The starting design was a 122-residue nanobody set against bacterial signal peptidase I, the enzyme that cuts signal peptides from exported proteins. All structures and outcomes described here were computed predictions, and none was measured in an experiment.

Target sequence: MSQIQSPTLFDLVLWIFRRRHRFQIEGLSMLPTLKDGDEVLIDRSAYQRSQPQINDLVILRHPHQPNFYLIKRITAIESQGQTCFVEGDNREASTDSNHFGWISQGLLVGKVTSLFL

Starting design: QVQLVESGGALVQPGGSLRLSCAASGFISRYSTMRWYRQAPGKEREWVATIELSTGVTAYEDSVKGRFTISRDDARNTVYLQMNSLKPEDTAVYYCAKPNEYNPDGFYTLSWGQGTQVTVSS

A model of the two together, with the target as the first chain:
């Protein structure tokens, strides 16, 4: 069971300077870590500066439904982070890489850094 | 735009049962959720139940777990809320809701129905 942090003062400062963005969760795939309707802060530039890592919580575009956003956890990485395997924390409620396979890093919209609340 | 119409609200006695329906027009995505909310007099609207349409998995607010069941009929484009063991504190206007598509900012609005009144009194 992965943890998600409350925002630090640094996260809130970065949000004010537009270095963090709010994103609203839809769905049950990340229970109990994130509930339907929760808000999080994301860093949309995280993977311009660093590689994806195992256990990162990410927002991504669905590989076959281009306007649909997903939130998942990276559970495996290949090609120095160029492809990722993503899964929901709530296995029963998640349509993820167990269904659509590995995804390109290019589908990652941002890294979740904290709850917003 | 998707239109939602609830029905089935009624006056029932404590311990009774009731089934609410939410018929959707223009229901589009299987990757979305459908939700039930309720609003008791003088209180804020509160979440009751969610169904994930792609998987059929459900979640419930703690006070209704074991008593209420959300389900769906894809052929009729309809979601149900079966309410058993009703209590006076379940008295409320019940609304179904559907998240609209995400805005570019990462937020979504909800489409709401008009609501259906459920009254539980002795």
């Amino acid at each position: 069971m992965s943890q998600i942090q409350s925002p630090t003062l640094f996260d809130l400062v970065l949000w004010i300077f537009r270095r963090r963005h709010r994103f609203q969760i839809e769905g049950l795939s990340m229970l109990p870590t994130l509930k339907d309707g929760d808000e999080v802060l994301i860093d949309r530039s995280a993977y311009q500066r660093s590689q994806p890592q195992i256990n990162d919580l990410v927002i991504l575009r669905h590989p076959h439904q281009p306007n649909f956003y997903l939130i998942k956890r990276i559970t495996a990485i290949e090609s120095q982070g160029q492809t990722c395997f993503v899964e929901g924390d709530n296995r029963e409620a998640s349509t993820d890489s167990n269904h659509f396979g590995w995804i390109s890093q290019g589908l990652l919209v941002g890294k979740v850094t904290s709850l917003f609340l | 735009q998707v239109q939602l119409v609830e029905s089935g609200g009624a006056l029932v006695q404590p311990g009774g049962s009731l089934r609410l329906s939410c018929a959707a027009s223009g229901f589009i995505s299987r990757y979305s959720t459908m939700r039930w909310y309720r609003q008791a007099p003088g209180k804020e609207r509160e979440w009751v139940a969610t169904i994930e349409l792609s998987t059929g998995v459900t979640a419930y607010e703690d006070s209704v777990k074991g008593r209420f069941t959300i389900s769906r009929d894809d052929a009729r484009n309809t979601v149900y809320l079966q309410m058993n063991s009703l209590k006076p504190e379940d008295t409320a206007v019940y609304y179904c809701a559907k998240p609209n598509e995400y805005n570019p900012d990462g937020f979504y609005t909800l489409s709401w129905g008009q609501g259906t009144q459920v009254t539980v009194s002795s």

Residues were numbered sequentially along each chain, not by an antibody scheme. The binder's CDR3 lay along a target strand, with G106 pairing backbone to backbone with target Q24, and Y102, F107 and Y108 covering target R22 through E26. In CDR1, S32 and T33 hydrogen bonded to target E26, R35 formed a salt bridge with target D36, and Y31 rested on target H62, Q65 and F68. CDR2 met the target loops around L28, D36, E92 and A93.

Trial 1 changed A to F at position 59 and F to E at position 107. Against the target, this variant was predicted to perform far worse than the starting design. Binder A59 had sat against target L28, and F107 against target R22, Q24 and E39. The variant could not be placed reliably, so crowding at L28 and repulsion from E39 were only possible explanations.

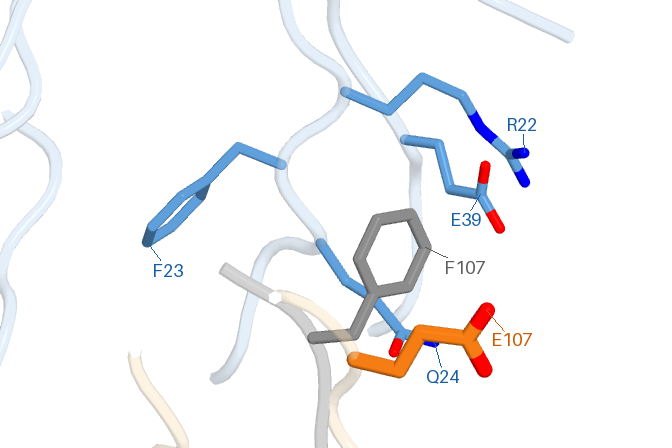
F to E at position 107, laid onto the earlier pose, with the old side chain gray, the new one orange and target R22, Q24 and E39 blue. Here and below, any dashes link polar atoms that lie close in one sampled model; a bond that most other predictions lack is treated as absent in the text.

Trial 2 changed S to K at position 32 and T to Y at position 55. With these mutations, the binder was predicted to hold the target more firmly, and both were kept. Binder K32 lay along target E26 and hydrogen bonded to its backbone. Where T55 had reached only target A93, the longer Y55 also covered S94 and hydrogen bonded to T95. Either gain may have outweighed the loss of binder Y31's contacts.

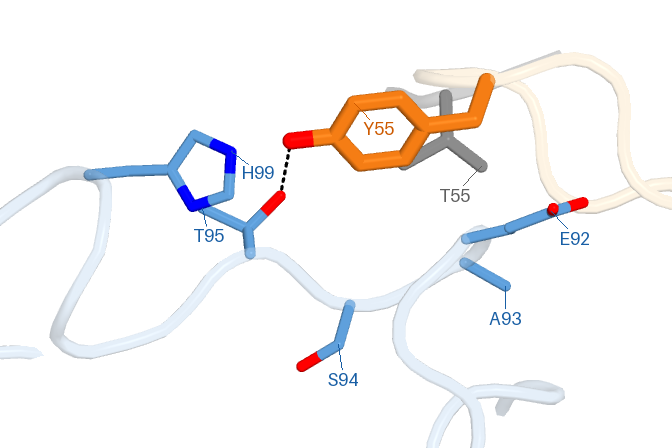
T to Y at position 55, beside target A93, S94 and T95.

Trial 3 changed R to S at position 30 and F to R at position 107. The pair rendered the modelled binder stickier toward the target and was carried forward. Position 30 had no lasting contact before or after. Binder R107 traded the ring's packing for a salt bridge with target E39, although it came close to the like charge of target R22. The bridge may have helped, but its effect was not isolated.

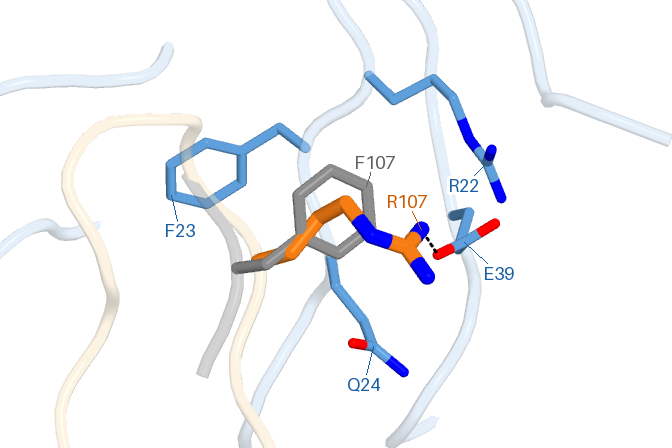
F to R at position 107, near target R22 and E39.

Trial 4 changed R to S at position 107 and Y to L at position 108. Together they pushed predicted binding downward and were dropped. Binder S107 lost the bridge to target E39. Y108 had spanned target Q24, I25 and E26 and hydrogen bonded to the I25 backbone, whereas L108 touched only Q24. Both shorter side chains seemed to leave the strand less well covered.

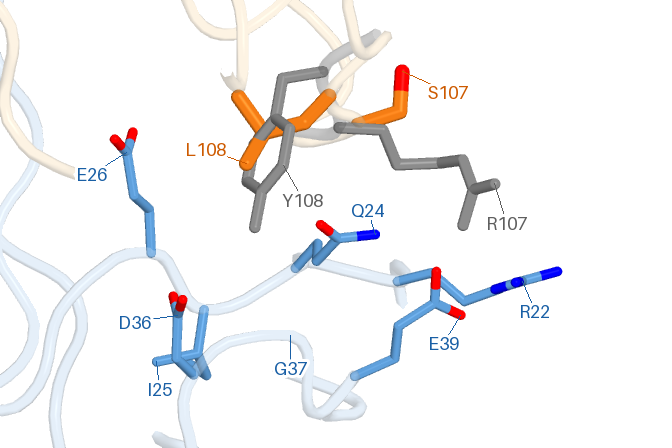
Y to L at position 108 and R to S at position 107, with target Q24, I25, E26 and E39.

Trial 5 changed V to W at position 57, Y to Q at position 102 and G to W at position 106. Upon these mutations, the complex was predicted to form far less readily. Binder W106 kept its backbone pairing and added packing against target F23, I42, R44, Y69 and V109. However, Q102 gave up the tyrosine's contacts with target F23, Y69 and E26, W57 left target L28, and binder Y55 slipped off target S94 and T95. The added bulk apparently could not make up for these losses.

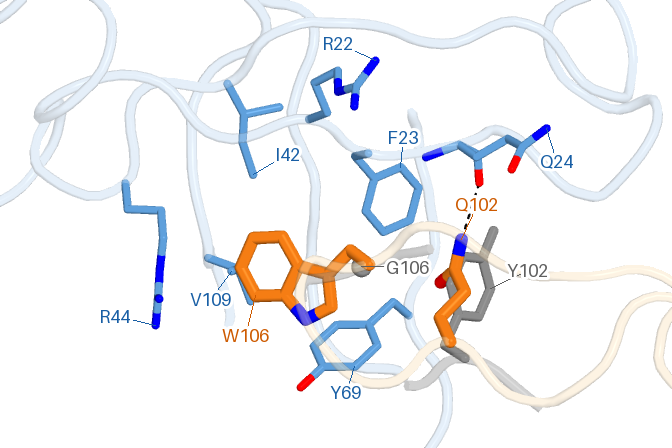
G to W at position 106 and Y to Q at position 102, with target F23, Q24, R44 and Y69.

Trial 6 changed T to P at position 33 and T to S at position 58. The consequence was weakened predicted binding. Binder T33 had held target E26 through both backbone and side chain, and proline, with neither an amide hydrogen nor a hydroxyl, kept no stable contact. The binder shifted, and its K32 also left E26. Position 58 only grazed the target either way, making proline the likelier cause.

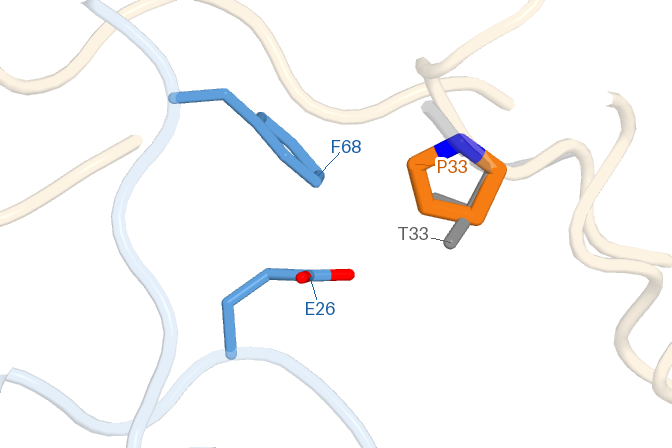
T to P at position 33, with the old binder laid onto the new pose near target E26 and F68.

Trial 7 changed T to E at position 33 and Y to L at position 55. Against the target, the variant was predicted to perform about on par with the best design so far, and it was not adopted. Binder E33 put a negative charge beside target E26, and in a shifted pose R35 lost its bridge to target D36. New contacts may have compensated: K32 formed a salt bridge with target E26, and L55 settled on target H64, H99 and F100.

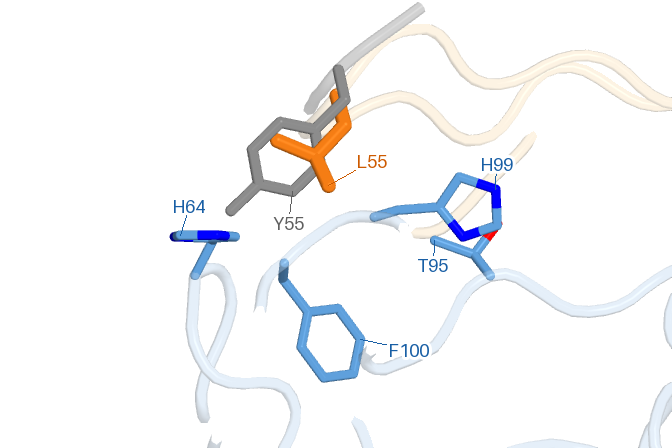
Y to L at position 55, with the old binder laid onto the new pose near target H64, H99 and F100.

Trial 8 changed V to L at position 57 and R to E at position 107. With these, the binder was expected to hold the target far less firmly. Binder V57 had touched target L28, E92 and A93, and R107 had paired with target E39. No dependable pose emerged, as with the earlier glutamate at 107. That suggested an acid was unwelcome near E39, though another mutation accompanied it each time.

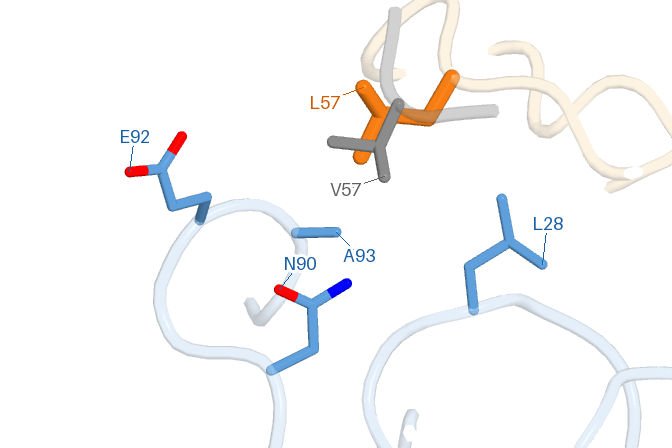
V to L at position 57, with target L28, E92 and A93.

Trial 9 changed V to L at position 57 and Y to K at position 108. This rendered the binder far less sticky in the prediction. Binder L57 kept target L28 and A93 but lost E92. K108 gained a salt bridge with target E26 while giving up the ring's packing along the strand, and binder Y102 and Y55 lost hydrogen bonds. A charge pair seemed a poor substitute for aromatic coverage, although L57 may have shared the blame.

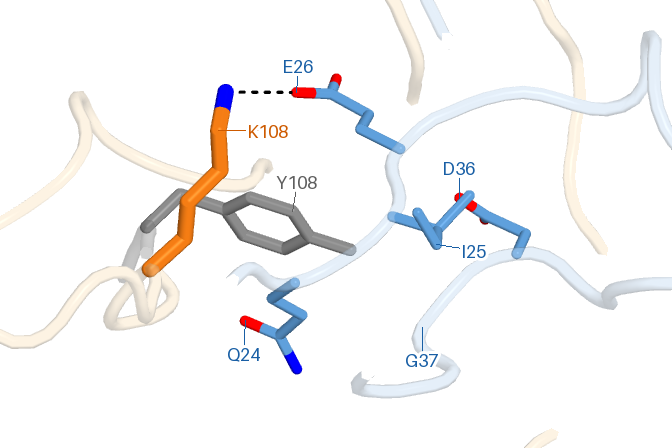
Y to K at position 108, beside target Q24, I25 and E26.

Trial 10 changed E to D at position 52, V to Y at position 57 and R to F at position 107. These pushed computed binding upward, and the variant became the best design so far. Binder Y57 kept the valine's contacts and extended to target L31 and N90, a mixed surface plausibly suited to a ring with a polar tip. F107 again lay across target R22, Q24 and E39, while the shorter D52 only brushed target L28 and A93. The credit could not be divided.

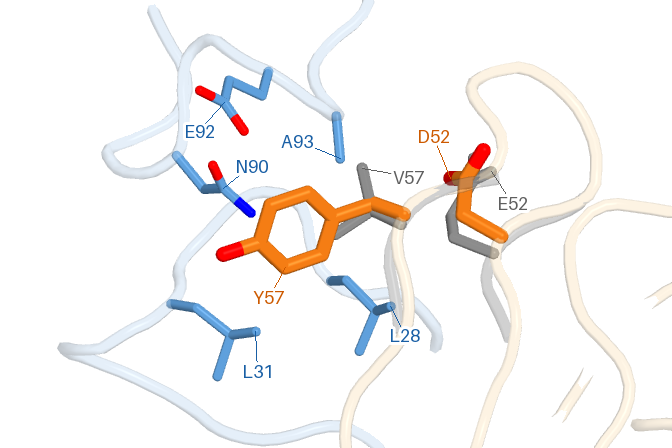
V to Y at position 57 and E to D at position 52, with target L28, L31, N90 and A93.

Trial 11 changed T to H at position 33 and D to K at position 52. Upon these mutations, the modelled complex formed far less readily. Binder T33 had hydrogen bonded to target E26, while D52 had made little contact. Histidine may have fitted poorly where the small threonine sat, but without a trustworthy pose the contacts could not explain the result.

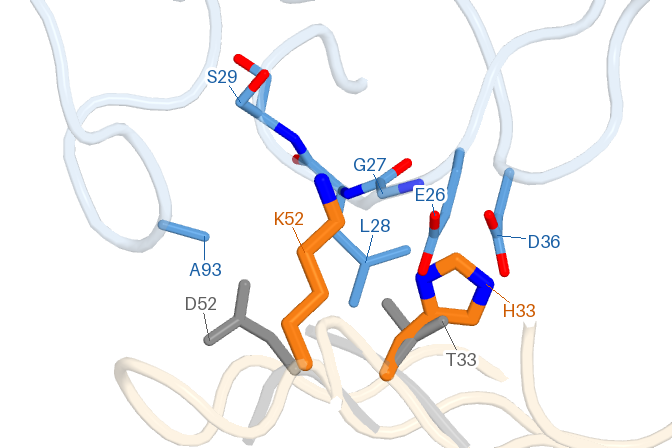
T to H at position 33 and D to K at position 52, laid onto the earlier pose near target E26, L28 and A93.

Trial 12 changed Y to S at position 57 and F to R at position 107. The predicted consequence was weakened binding. Binder S57 scarcely reached the patch that tyrosine had covered. R107 lay against the like-charged target R22, this time without a bridge to E39. Since arginine had been part of an earlier improvement, losing the ring at 57 seemed the likelier cause, though both may have mattered.

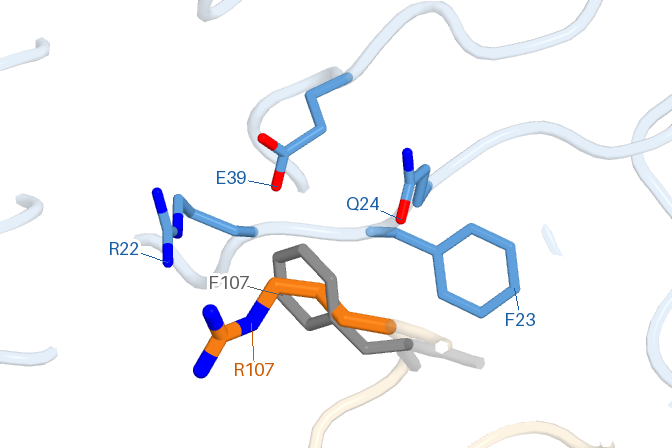
F to R at position 107, with target R22, Q24 and E39.

Trial 13 changed K to H at position 32 and T to R at position 33. Against the target, this variant was computed to perform far worse than the best design so far. Binder H32 left target E26 for H62, Q65 and F68, while binder R33 and R35 both formed salt bridges with E26. The pose moved, and binder T50 lost target L28 and D36. The new charge pairs apparently did not repay that disruption.

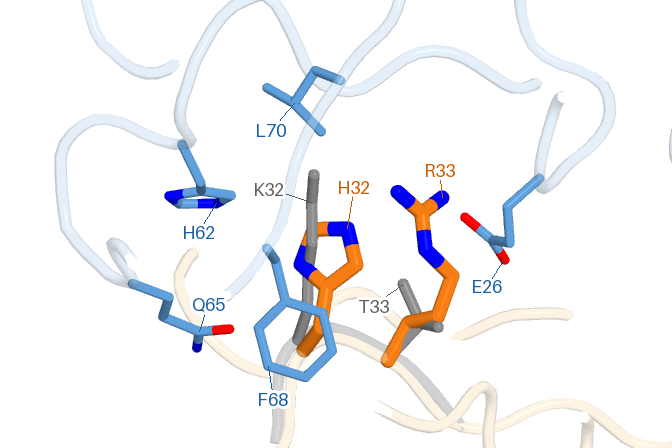
K to H at position 32 and T to R at position 33, with the old binder laid onto the new pose near target E26, H62, Q65 and F68.

Trial 14 changed K to S at position 32 and Y to G at position 55. With both, the modelled binder held the target far less firmly. Binder S32 only skimmed target E26, and G55 had no side chain to reach target A93, S94 or T95. Binder Y31 regained some contacts, but T50 lost target D36 and Y57 lost target L31, suggesting that the larger side chains had also steadied other parts of the interface.

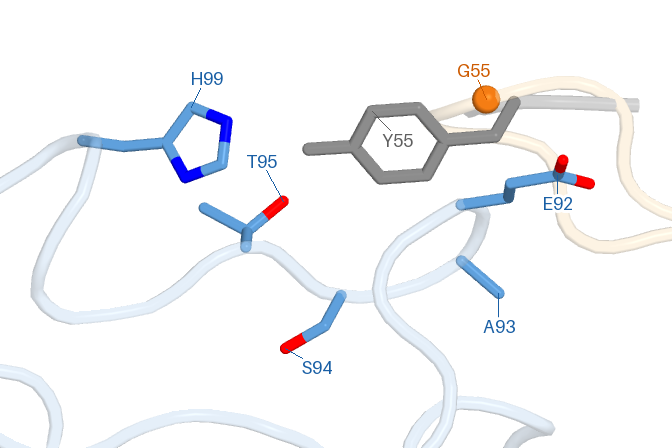
Y to G at position 55, beside target A93, S94 and T95.

Trial 15 changed T to V at position 58, P to M at position 99 and Y to L at position 108. The set pushed predicted binding sharply downward. Binder T58 had been marginal, but P99 had rested on target E26 and Y108 on target Q24 through E26. The variant's placement was too uncertain to interpret, though the result agreed with earlier losses when Y108 was replaced.

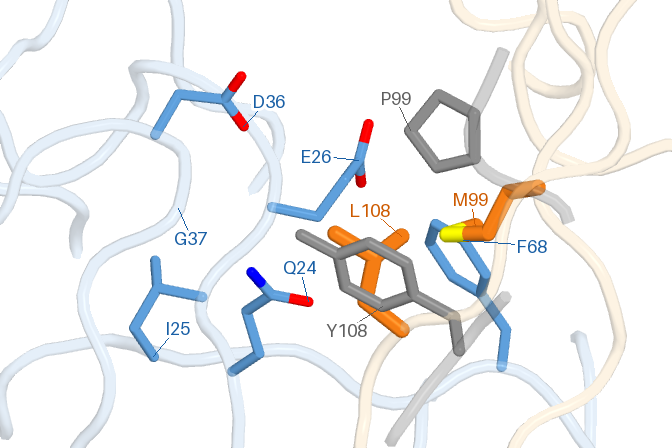
Y to L at position 108 and P to M at position 99, with target Q24, I25 and E26.

Trial 16 changed R to K at position 35 and F to Y at position 107. Upon these mutations, the complex was expected to form less readily. Binder K35 kept the salt bridge with target D36, but T50 stopped packing against that residue. Y107 retained target R22 and lost Q24 and E39. Even conservative swaps seemed to loosen the fit.

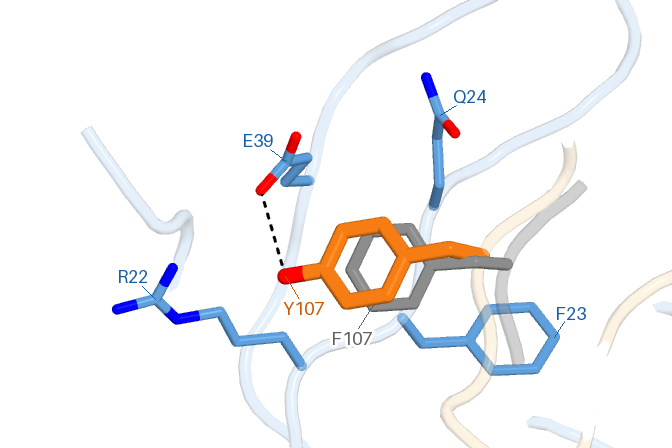
F to Y at position 107, near target R22, Q24 and E39.

Trial 17 changed Y to G at position 55 and Y to E at position 57. The consequence was weaker computed binding. Binder G55 again lost the target loop from A93 to T95. E57 stayed against target E92 and A93 but gave up L28, L31 and N90, consistent with a carboxylate being a poor partner for leucines.

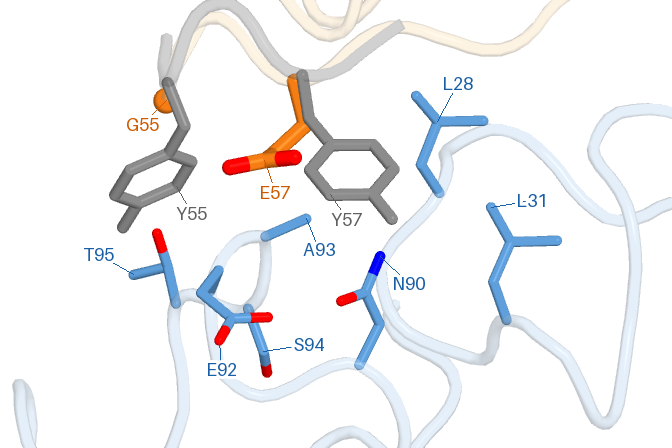
Y to E at position 57 and Y to G at position 55, with target L28, L31, E92, A93 and T95.

The best design overall came from trial 10 and was predicted to bind far better than the start, in a confidently modelled pose. It carried R to S at position 30, S to K at position 32, E to D at position 52, T to Y at position 55 and V to Y at position 57, with position 107 back at its original F.

Final design: QVQLVESGGALVQPGGSLRLSCAASGFISSYKTMRWYRQAPGKEREWVATIDLSYGYTAYEDSVKGRFTISRDDARNTVYLQMNSLKPEDTAVYYCAKPNEYNPDGFYTLSWGQGTQVTVSS

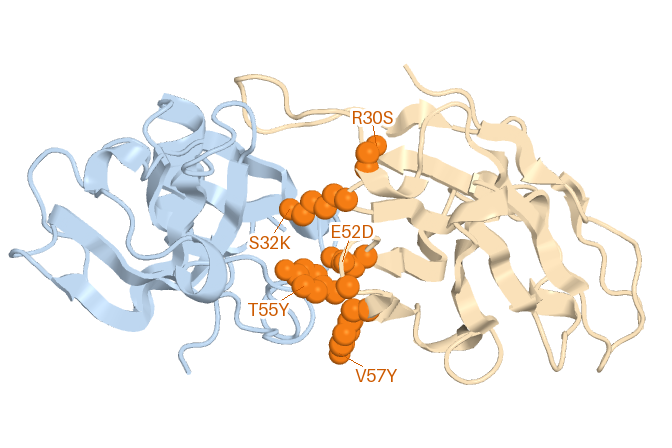
The whole final complex, with the target pale blue, the binder pale orange and the side chains that differ from the start as orange spheres.

Because mutations always came in groups, the preferences of single positions remained inferences. Along the target strand, the predictions favored aromatic cover from binder Y102, F107 and Y108, around the backbone pairing of G106. At target E26 they favored the long K32 and the small, hydrogen-bonding T33, and at target D36 the charged R35 supported by T50. Over the target loops bearing L28, L31 and N90 to T95, they favored tyrosines at binder positions 55 and 57, which offered broad packing with a polar tip.

The predictions disfavored variants with an acid at binder position 107, without the ring at 102 or 108, or with very small side chains at 55 or 57. Replacing T33 always came with a shifted or uncertain pose and at best broke even. New salt bridges were no dependable gain when they displaced established packing.